Substitutions in a nanobody against an annelid PWWP domain

A PWWP domain poses a mixed chemical problem: aromatic rings sit close to charged side chains and exposed backbone, so a binder has to cover nonpolar surface without stranding the polar groups beside it. The target here is a PWWP domain-containing protein from Annelida, possibly just one domain of it, and the binder is a nanobody (VHH).

Target sequence: MIQTDYQPGDLIFAKVKGHPHWPARINKLPEGALIPKGKYPIFFYGTHETYFLTPKDIFPYHLFKDQYAKPHNRKFFNEGLKEIIENPNVLMLGIVSIFMI

Starting nanobody: QVQLVESGGGLVQAGGSLRLSCTASGRTFSLYSMAWFRQAPGKERDRVSAINGTGSRTWYHDSVKGRFTISRDNAKNTVYLQMNSLKPEDTAVYYCAALEGGPLLLTGNPDYWGQGTQVTVSS

Structure prediction before any mutation:
Amino acid sequence: MIQTDYQPGDLIFAKVKGHPHWPARINKLPEGALIPKGKYPIFFYGTHETYFLTPKDIFPYHLFKDQYAKPHNRKFFNEGLKEIIENPNVLMLGIVSIFMI
Amino acid sequence: QVQLVESGGGLVQAGGSLRLSCTASGRTFSLYSMAWFRQAPGKERDRVSAINGTGSRTWYHDSVKGRFTISRDNAKNTVYLQMNSLKPEDTAVYYCAALEGGPLLLTGNPDYWGQGTQVTVSS
């Protein structure tokens, strides 16, 4: 099942070779940012890294959480599982933290 | 396309310190996870340390934990490796590398490499 209508902020699991299905979101990029053809921008919870993935590697969070939201020993993975629940907007463009001074 | 230039290598006695720098040009630096790798003569290139785009997450190889510190200054497009308590086993060419994203801080293959800087630790 491949969804192709993702929007910035959508919660997902992202699959990268050699890693478990990782808690992530569709990233929000500045206007005019270039996105590789056929890909969505991804923000990984836990590591706070970004990537571009095709729809075949993207899994809606709420549909797959019972399957993929299980603790794992990979560094930052469990932090990511907590973050997608407790702070899903972390570092999202247009969100400002007033305590970062 | 990004270009990476390392500096700060040299010869130092065991127990000494060096600070490596890597300056990036081209694209937006803060979008990249950055890493330091090293390659000793006759050995494969090994990951030493890595840092995510904002600097909020770091990783260290067990052999350097407590001795090396990775940091970045995104305003200067620069990543640093502070190397303290150096040992002869730390002798290698050190490479700056950039990873174009992913939760691959530990296992990702870098997209871009610098030319390397020699670090030699004498006994």

Every structure and binding effect described here is computed, not measured. Numbering is sequential along each chain and follows no antibody scheme. Substituted residues always belong to the nanobody, whose binding loops are CDR1, CDR2 and CDR3. Each step modifies the running best and is compared with it. At first that is the starting design, which has no reliable modelled position on the target.

1. Serine 33 to threonine in CDR1 comes with glycine 101 to aspartate and glycine 102 to threonine in CDR3. None of the old residues has assignable contacts. The variant ranks lower and is set aside. It has no dependable placement either, though losing two glycines may restrict the shapes CDR3 can adopt.

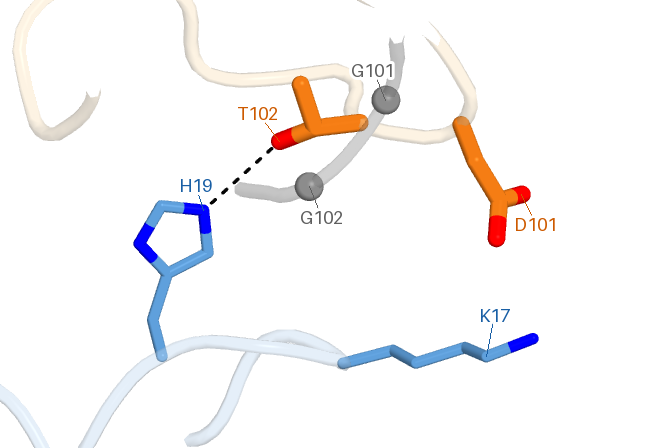
Glycine 102 to threonine and glycine 101 to aspartate, superposed, with old side chains gray, new ones orange, and target Lys17 and His19 blue. Dashes in these pictures mark polar contacts in a single prediction; a bond that most other predictions lack is treated as absent in the text.

2. Arginine 57 to tyrosine removes a positive charge from CDR2, while CDR3 takes glycine 101 to serine and leucine 104 to isoleucine. The old residues' partners are unknown. Predicted affinity decreases, and no trustworthy interface emerges to explain why.

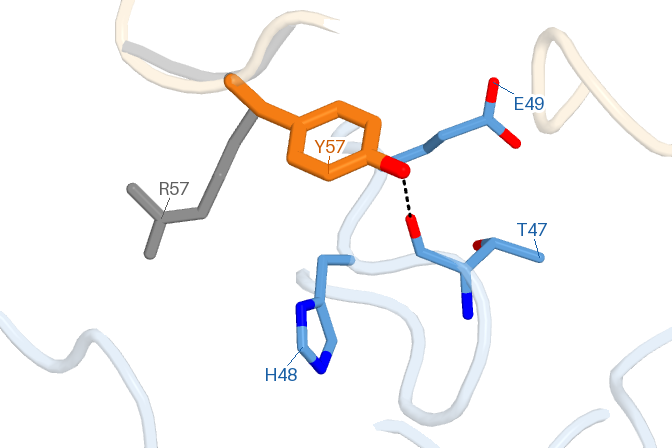
Arginine 57 to tyrosine, superposed, beside target Thr47, His48 and Glu49.

3. Arginine 57 to tryptophan, glutamate 100 to valine and proline 103 to isoleucine make CDR2 and CDR3 more hydrophobic, at positions with no established contacts. This is predicted to impair binding. The placement stays uncertain, suggesting that extra nonpolar surface is not enough by itself.

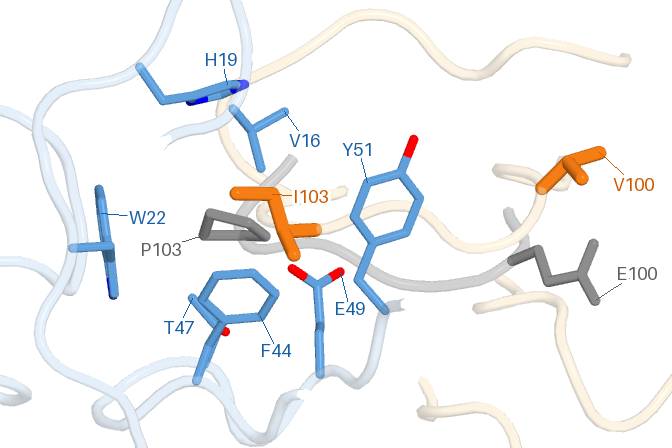
Proline 103 to isoleucine and glutamate 100 to valine, with target His19, Trp22, Phe44 and Tyr51.

4. CDR3, whose contacts are undefined, receives glutamate 100 to proline, glycine 102 to threonine and leucine 104 to isoleucine. The result ranks worse and remains unplaced. Proline and the two beta-branched residues all limit backbone freedom, perhaps in an unhelpful way.

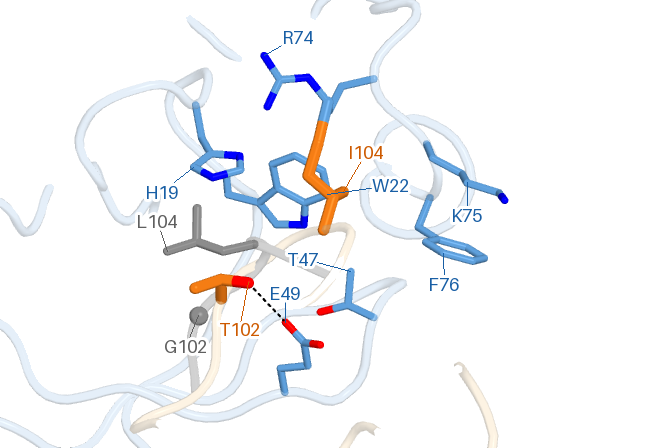
Leucine 104 to isoleucine and glycine 102 to threonine, with target His19, Trp22, Glu49 and Phe76.

5. Each loop gets one substitution: leucine 31 to proline in CDR1, serine 56 to threonine in CDR2 and glutamate 100 to aspartate in CDR3. The old residues have no known partners. Predicted affinity is essentially unchanged, and the start remains the running best. Two of the changes are conservative, which may be why, but there are no dependable contacts to check.

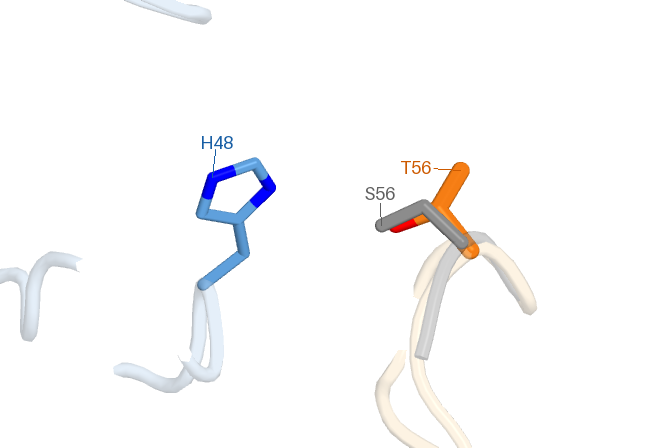
Serine 56 to threonine beside target His48.

6. Arginine 57 to asparagine in CDR2, with proline 103 to leucine and leucine 106 to aspartate in CDR3, makes the nanobody more negative. What the old residues touch is unresolved. The design ranks lower. Without a credible complex, the effects of charge and loop shape cannot be separated.

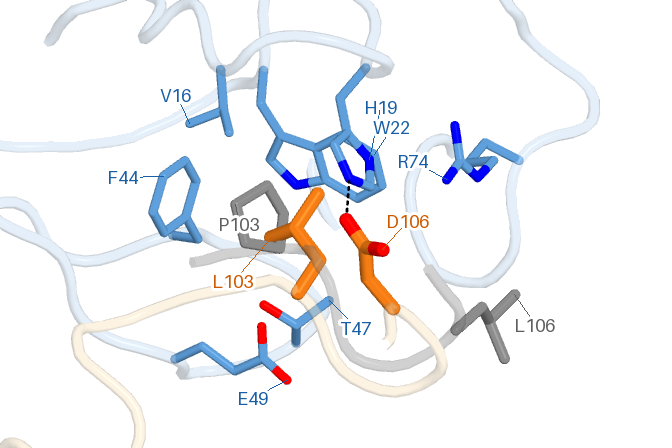
Proline 103 to leucine and leucine 106 to aspartate, with target Trp22, Phe44 and Arg74.

7. Serine 33 to asparagine in CDR1 accompanies glutamate 100 to arginine and glycine 102 to isoleucine in CDR3, all at positions without defined contacts. The set is predicted to diminish binding. No clear placement appears, so either the charge reversal or the added bulk could be responsible.

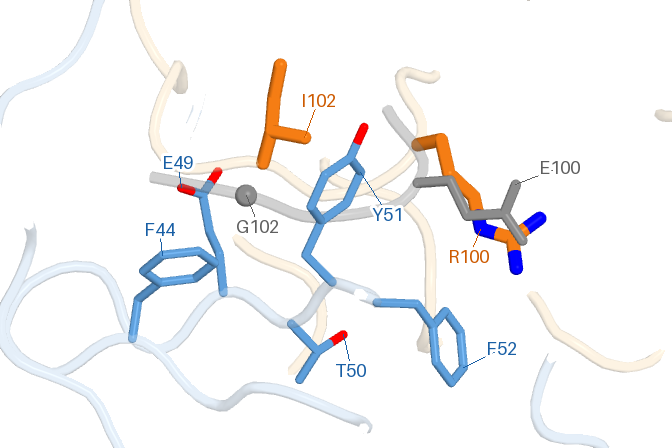
Glycine 102 to isoleucine and glutamate 100 to arginine, with target Phe44, Glu49, Thr50 and Tyr51.

8. Arginine 57 to glutamate reverses a CDR2 charge, while glycine 102 to proline and leucine 104 to arginine stiffen CDR3 and add a charge there. The old contacts are unknown. Predicted affinity decreases. The modelled complex is too uncertain to blame any one substitution.

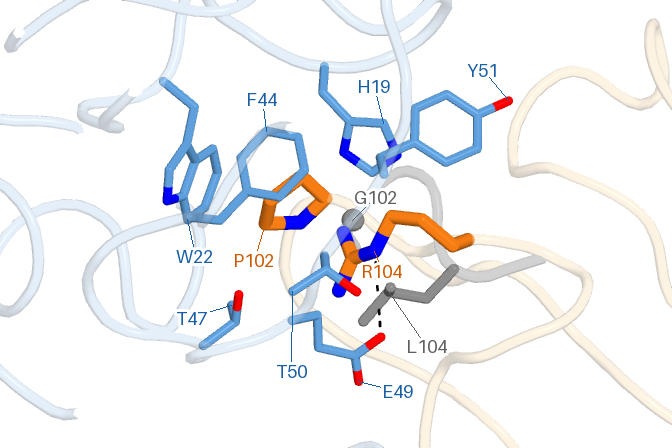
Glycine 102 to proline and leucine 104 to arginine, superposed, with target Trp22, Glu49, Thr50 and Tyr51.

9. Serine 56 to threonine in CDR2 joins glycine 101 to asparagine and glycine 102 to histidine in CDR3, none with assignable partners. This variant ranks worse and has no settled position. Every set that removes one of these glycines has so far lost ground, hinting that the loop needs their small size or flexibility.

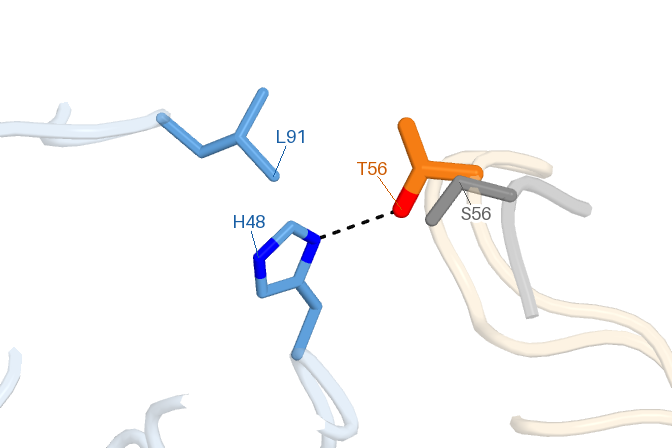
Serine 56 to threonine with target His48 and Leu91.

10. Three CDR3 leucines without defined contacts change: leucine 99 to isoleucine, leucine 104 to arginine and leucine 106 to glutamate. The design ranks far higher and becomes the running best. It now sits in a definite position. Binder Glu106 forms a salt bridge with target Arg74, lies against target Lys75 and hydrogen bonds to that lysine's backbone. Binder Arg104 makes a backbone hydrogen bond to target Glu49, which Ile99 only grazes. An acid plausibly suits this basic patch better than leucine does, but no substitution is isolated. Arg104 in step 8 and an acid at 106 in step 6 both belong to lower-ranking sets, so context probably matters.

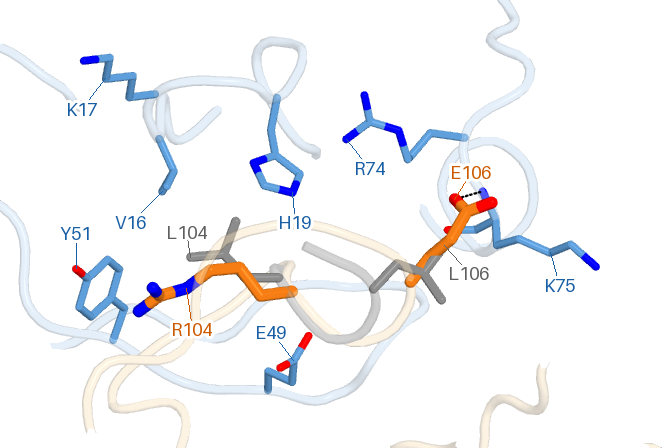
Leucine 104 to arginine and leucine 106 to glutamate, with target Glu49, Arg74 and Lys75.

11. CDR3 takes glycine 101 to aspartate, glutamate 106 to leucine and threonine 107 to serine. Gly101 brushes target Thr50 and Tyr51, Glu106 engages target Arg74 and Lys75, and Thr107 rests against target His19 and Arg74. Predicted affinity decreases sharply, so the step 10 design stays. The defined placement disappears. Losing the grip on the basic patch is a reasonable explanation, although the new aspartate may also contribute.

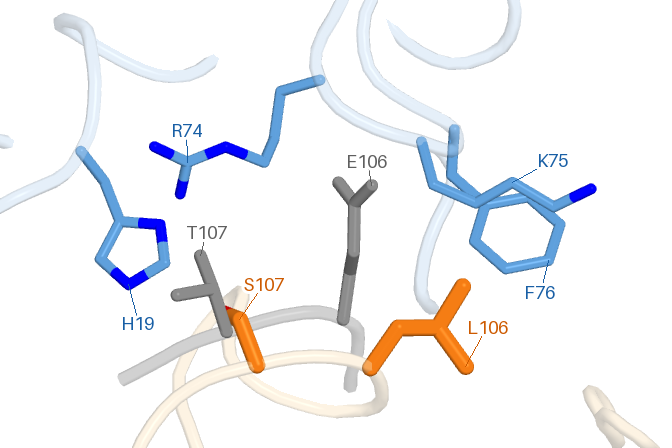
Glutamate 106 to leucine and threonine 107 to serine, with target His19, Arg74, Lys75 and Phe76.

12. The substitutions are leucine 31 to glutamine in CDR1, threonine 54 to aspartate in CDR2 and asparagine 109 to aspartate in CDR3. Leu31 grazes target Thr50, and the other two have no persistent contact. Together they are predicted to improve binding, and all three carry forward. Gln31 still skims Thr50, Asp54 just reaches target Leu91, and Asp109 has no lasting partner. Elsewhere, binder Arg57 gains packing against target His48, binder Trp59 shifts from target Lys75 to Phe76, and binder Leu105 gains a backbone hydrogen bond to target Glu49. Binder Glu106 loses its salt bridge to Arg74 and its packing against Lys75. The new residues' own contacts do not explain the gain, which may reflect a small resettling of the interface.

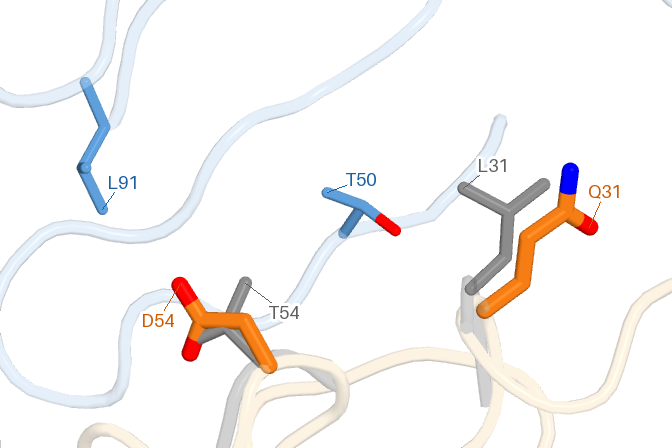
Leucine 31 to glutamine and threonine 54 to aspartate, with target Thr50 and Leu91.

13. Serine 56 to methionine in CDR2 comes with leucine 105 to arginine and glycine 108 to serine in CDR3. Ser56 and Gly108 lightly touch target His48 and His19, respectively. Leu105 nestles against target Thr47, Glu49 and Phe76, besides making its backbone bond. The variant ranks far worse and is dropped. It has no reliable placement, possibly because a long, charged arginine fits poorly where leucine covers nonpolar surface.

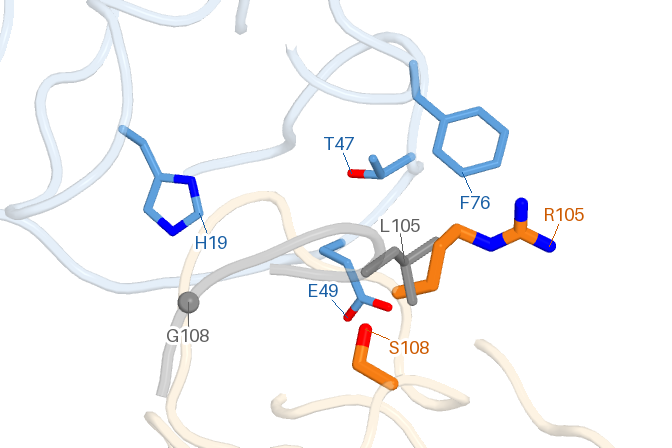
Leucine 105 to arginine and glycine 108 to serine, with target His19, Thr47, Glu49 and Phe76.

14. Arginine 57 to tyrosine in CDR2 is combined with glycine 101 to leucine and leucine 105 to threonine in CDR3. Arg57 hydrogen bonds to target His48 and the Gly46 backbone, lies along Thr47, His48 and Phe76, and forms a salt bridge with Glu83. Gly101 skims target Thr50 and Tyr51, while Leu105 covers target Thr47, Glu49 and Phe76. The combination is predicted to impair binding severely, and the interface becomes undefined. Tyrosine cannot supply the salt bridge and threonine offers less nonpolar surface than leucine, so several losses probably add up.

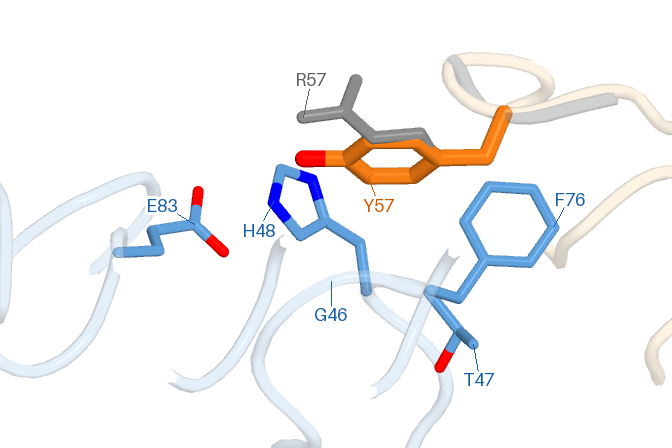
Arginine 57 to tyrosine, superposed, with target Gly46, Thr47, His48, Phe76 and Glu83.

15. Three aromatics enter CDR3: proline 103 to tyrosine, leucine 105 to tyrosine and glutamate 106 to tryptophan. Pro103 sits among target Val16, His19, Trp22 and Phe44, with a backbone hydrogen bond to His19. Leu105 occupies its patch by target Phe76, and Glu106 leans on target Arg74. The design ranks much lower, with no dependable new contacts. The target's aromatic pocket may accept a compact proline ring but lack room for tyrosine, though crowding at the other two positions could matter as much.

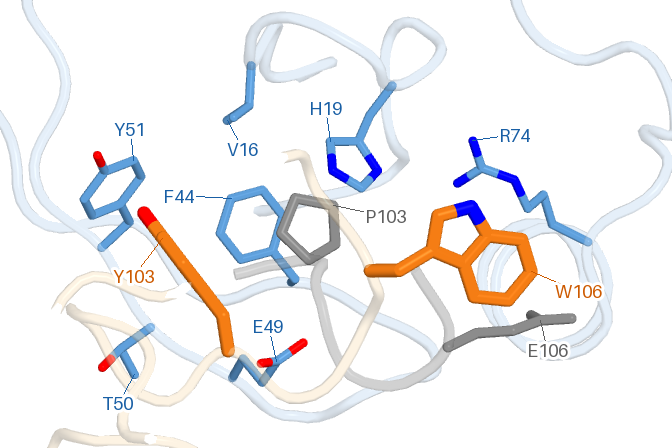
Proline 103 to tyrosine and glutamate 106 to tryptophan, superposed, with target Val16, His19, Phe44 and Arg74.

16. Asparagine 52 to serine in CDR2 accompanies glycine 101 to aspartate and arginine 104 to leucine in CDR3. Asn52 hydrogen bonds to the backbone of target Thr47, Gly101 brushes target Thr50 and Tyr51, and the Arg104 backbone bonds to target Glu49. Predicted affinity decreases greatly, and the placement becomes uncertain. Serine may be too short to reach Thr47. Leucine could in principle keep the backbone bond, but removing a positive charge and adding a negative one near Glu49 may be unfavorable.

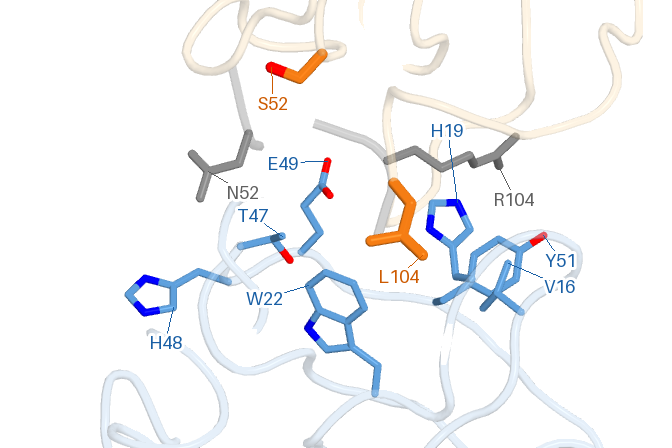
Arginine 104 to leucine and asparagine 52 to serine, with target His19, Thr47, Glu49 and Tyr51.

17. CDR2 receives serine 56 to leucine and arginine 57 to serine, and CDR3 receives arginine 104 to isoleucine. Ser56 only just meets target His48, Arg57 ties together target Gly46, Thr47, His48, Phe76 and Glu83, and Arg104 bonds through its backbone to target Glu49. This set is predicted to diminish binding drastically. No convincing interface remains. Serine has neither the reach nor the charge of Arg57, a likely cause, although both arginines leave together.

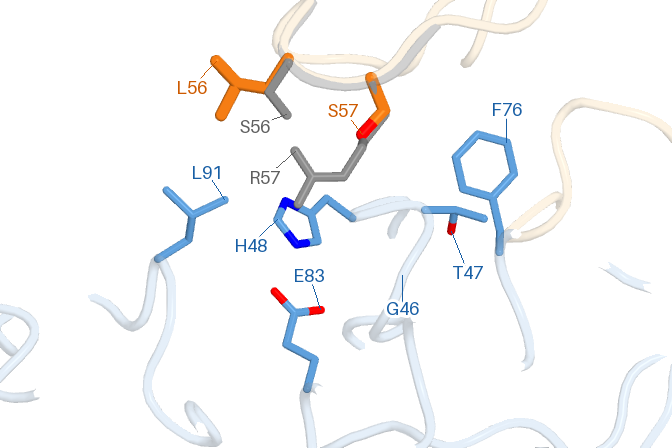
Arginine 57 to serine and serine 56 to leucine, superposed, with target Gly46, His48, Phe76 and Glu83.

18. Glycine 101 to aspartate, glycine 102 to threonine and leucine 105 to phenylalanine enlarge three CDR3 residues. Gly101 lightly meets target Thr50 and Tyr51, Gly102 hydrogen bonds backbone to backbone with Thr50, and Leu105 fits against target Thr47, Glu49 and Phe76. The variant ranks far lower and cannot be placed reliably. Side chains at the glycine positions may keep the loop from approaching the target strand, and phenylalanine may be too bulky at 105.

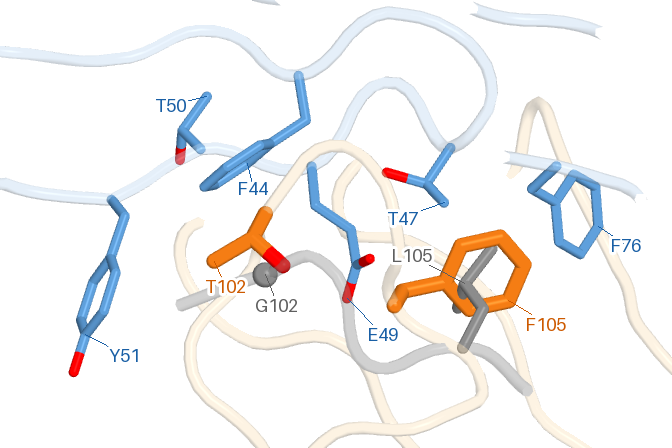
Glycine 102 to threonine and leucine 105 to phenylalanine, superposed, with target Thr47, Glu49, Thr50 and Phe76.

The overall best is the step 12 design, which ranks far higher than the start and has a confidently predicted interface. It carries leucine 99 to isoleucine, leucine 104 to arginine and leucine 106 to glutamate from step 10, plus leucine 31 to glutamine, threonine 54 to aspartate and asparagine 109 to aspartate.

Final nanobody: QVQLVESGGGLVQAGGSLRLSCTASGRTFSQYSMAWFRQAPGKERDRVSAINGDGSRTWYHDSVKGRFTISRDNAKNTVYLQMNSLKPEDTAVYYCAAIEGGPRLETGDPDYWGQGTQVTVSS

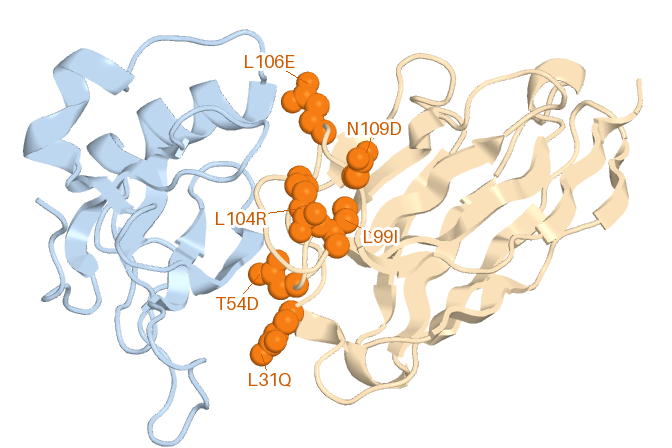
The whole final complex, with the target pale blue, the nanobody pale orange and side chains that differ from the start as orange spheres.

For this target, the predictions favor a CDR3 that lays its backbone against the strand bearing target Glu49 and Thr50. That means glycines at binder positions 101 and 102, a compact proline at 103 for the aromatic pocket, and a medium-sized aliphatic leucine at 105 beside target Phe76. They also favor arginine at 104 and glutamate at 106 together over the original leucines. Binder Glu106 and Thr107 both rest on target Arg74, although a salt bridge there appears dispensable.

Outside CDR3, the favored design keeps the long, positive Arg57 reaching target Glu83, the aromatic Trp59 against target Phe76, and the small polar Ser33 and Asn52, hydrogen bonded to target Glu49 and the Thr47 backbone respectively. The predictions disfavor sets that replace Arg57 or Leu105, add side chains to the glycine pair, or enlarge Pro103. Because substitutions always come in threes, each single-position preference remains an inference.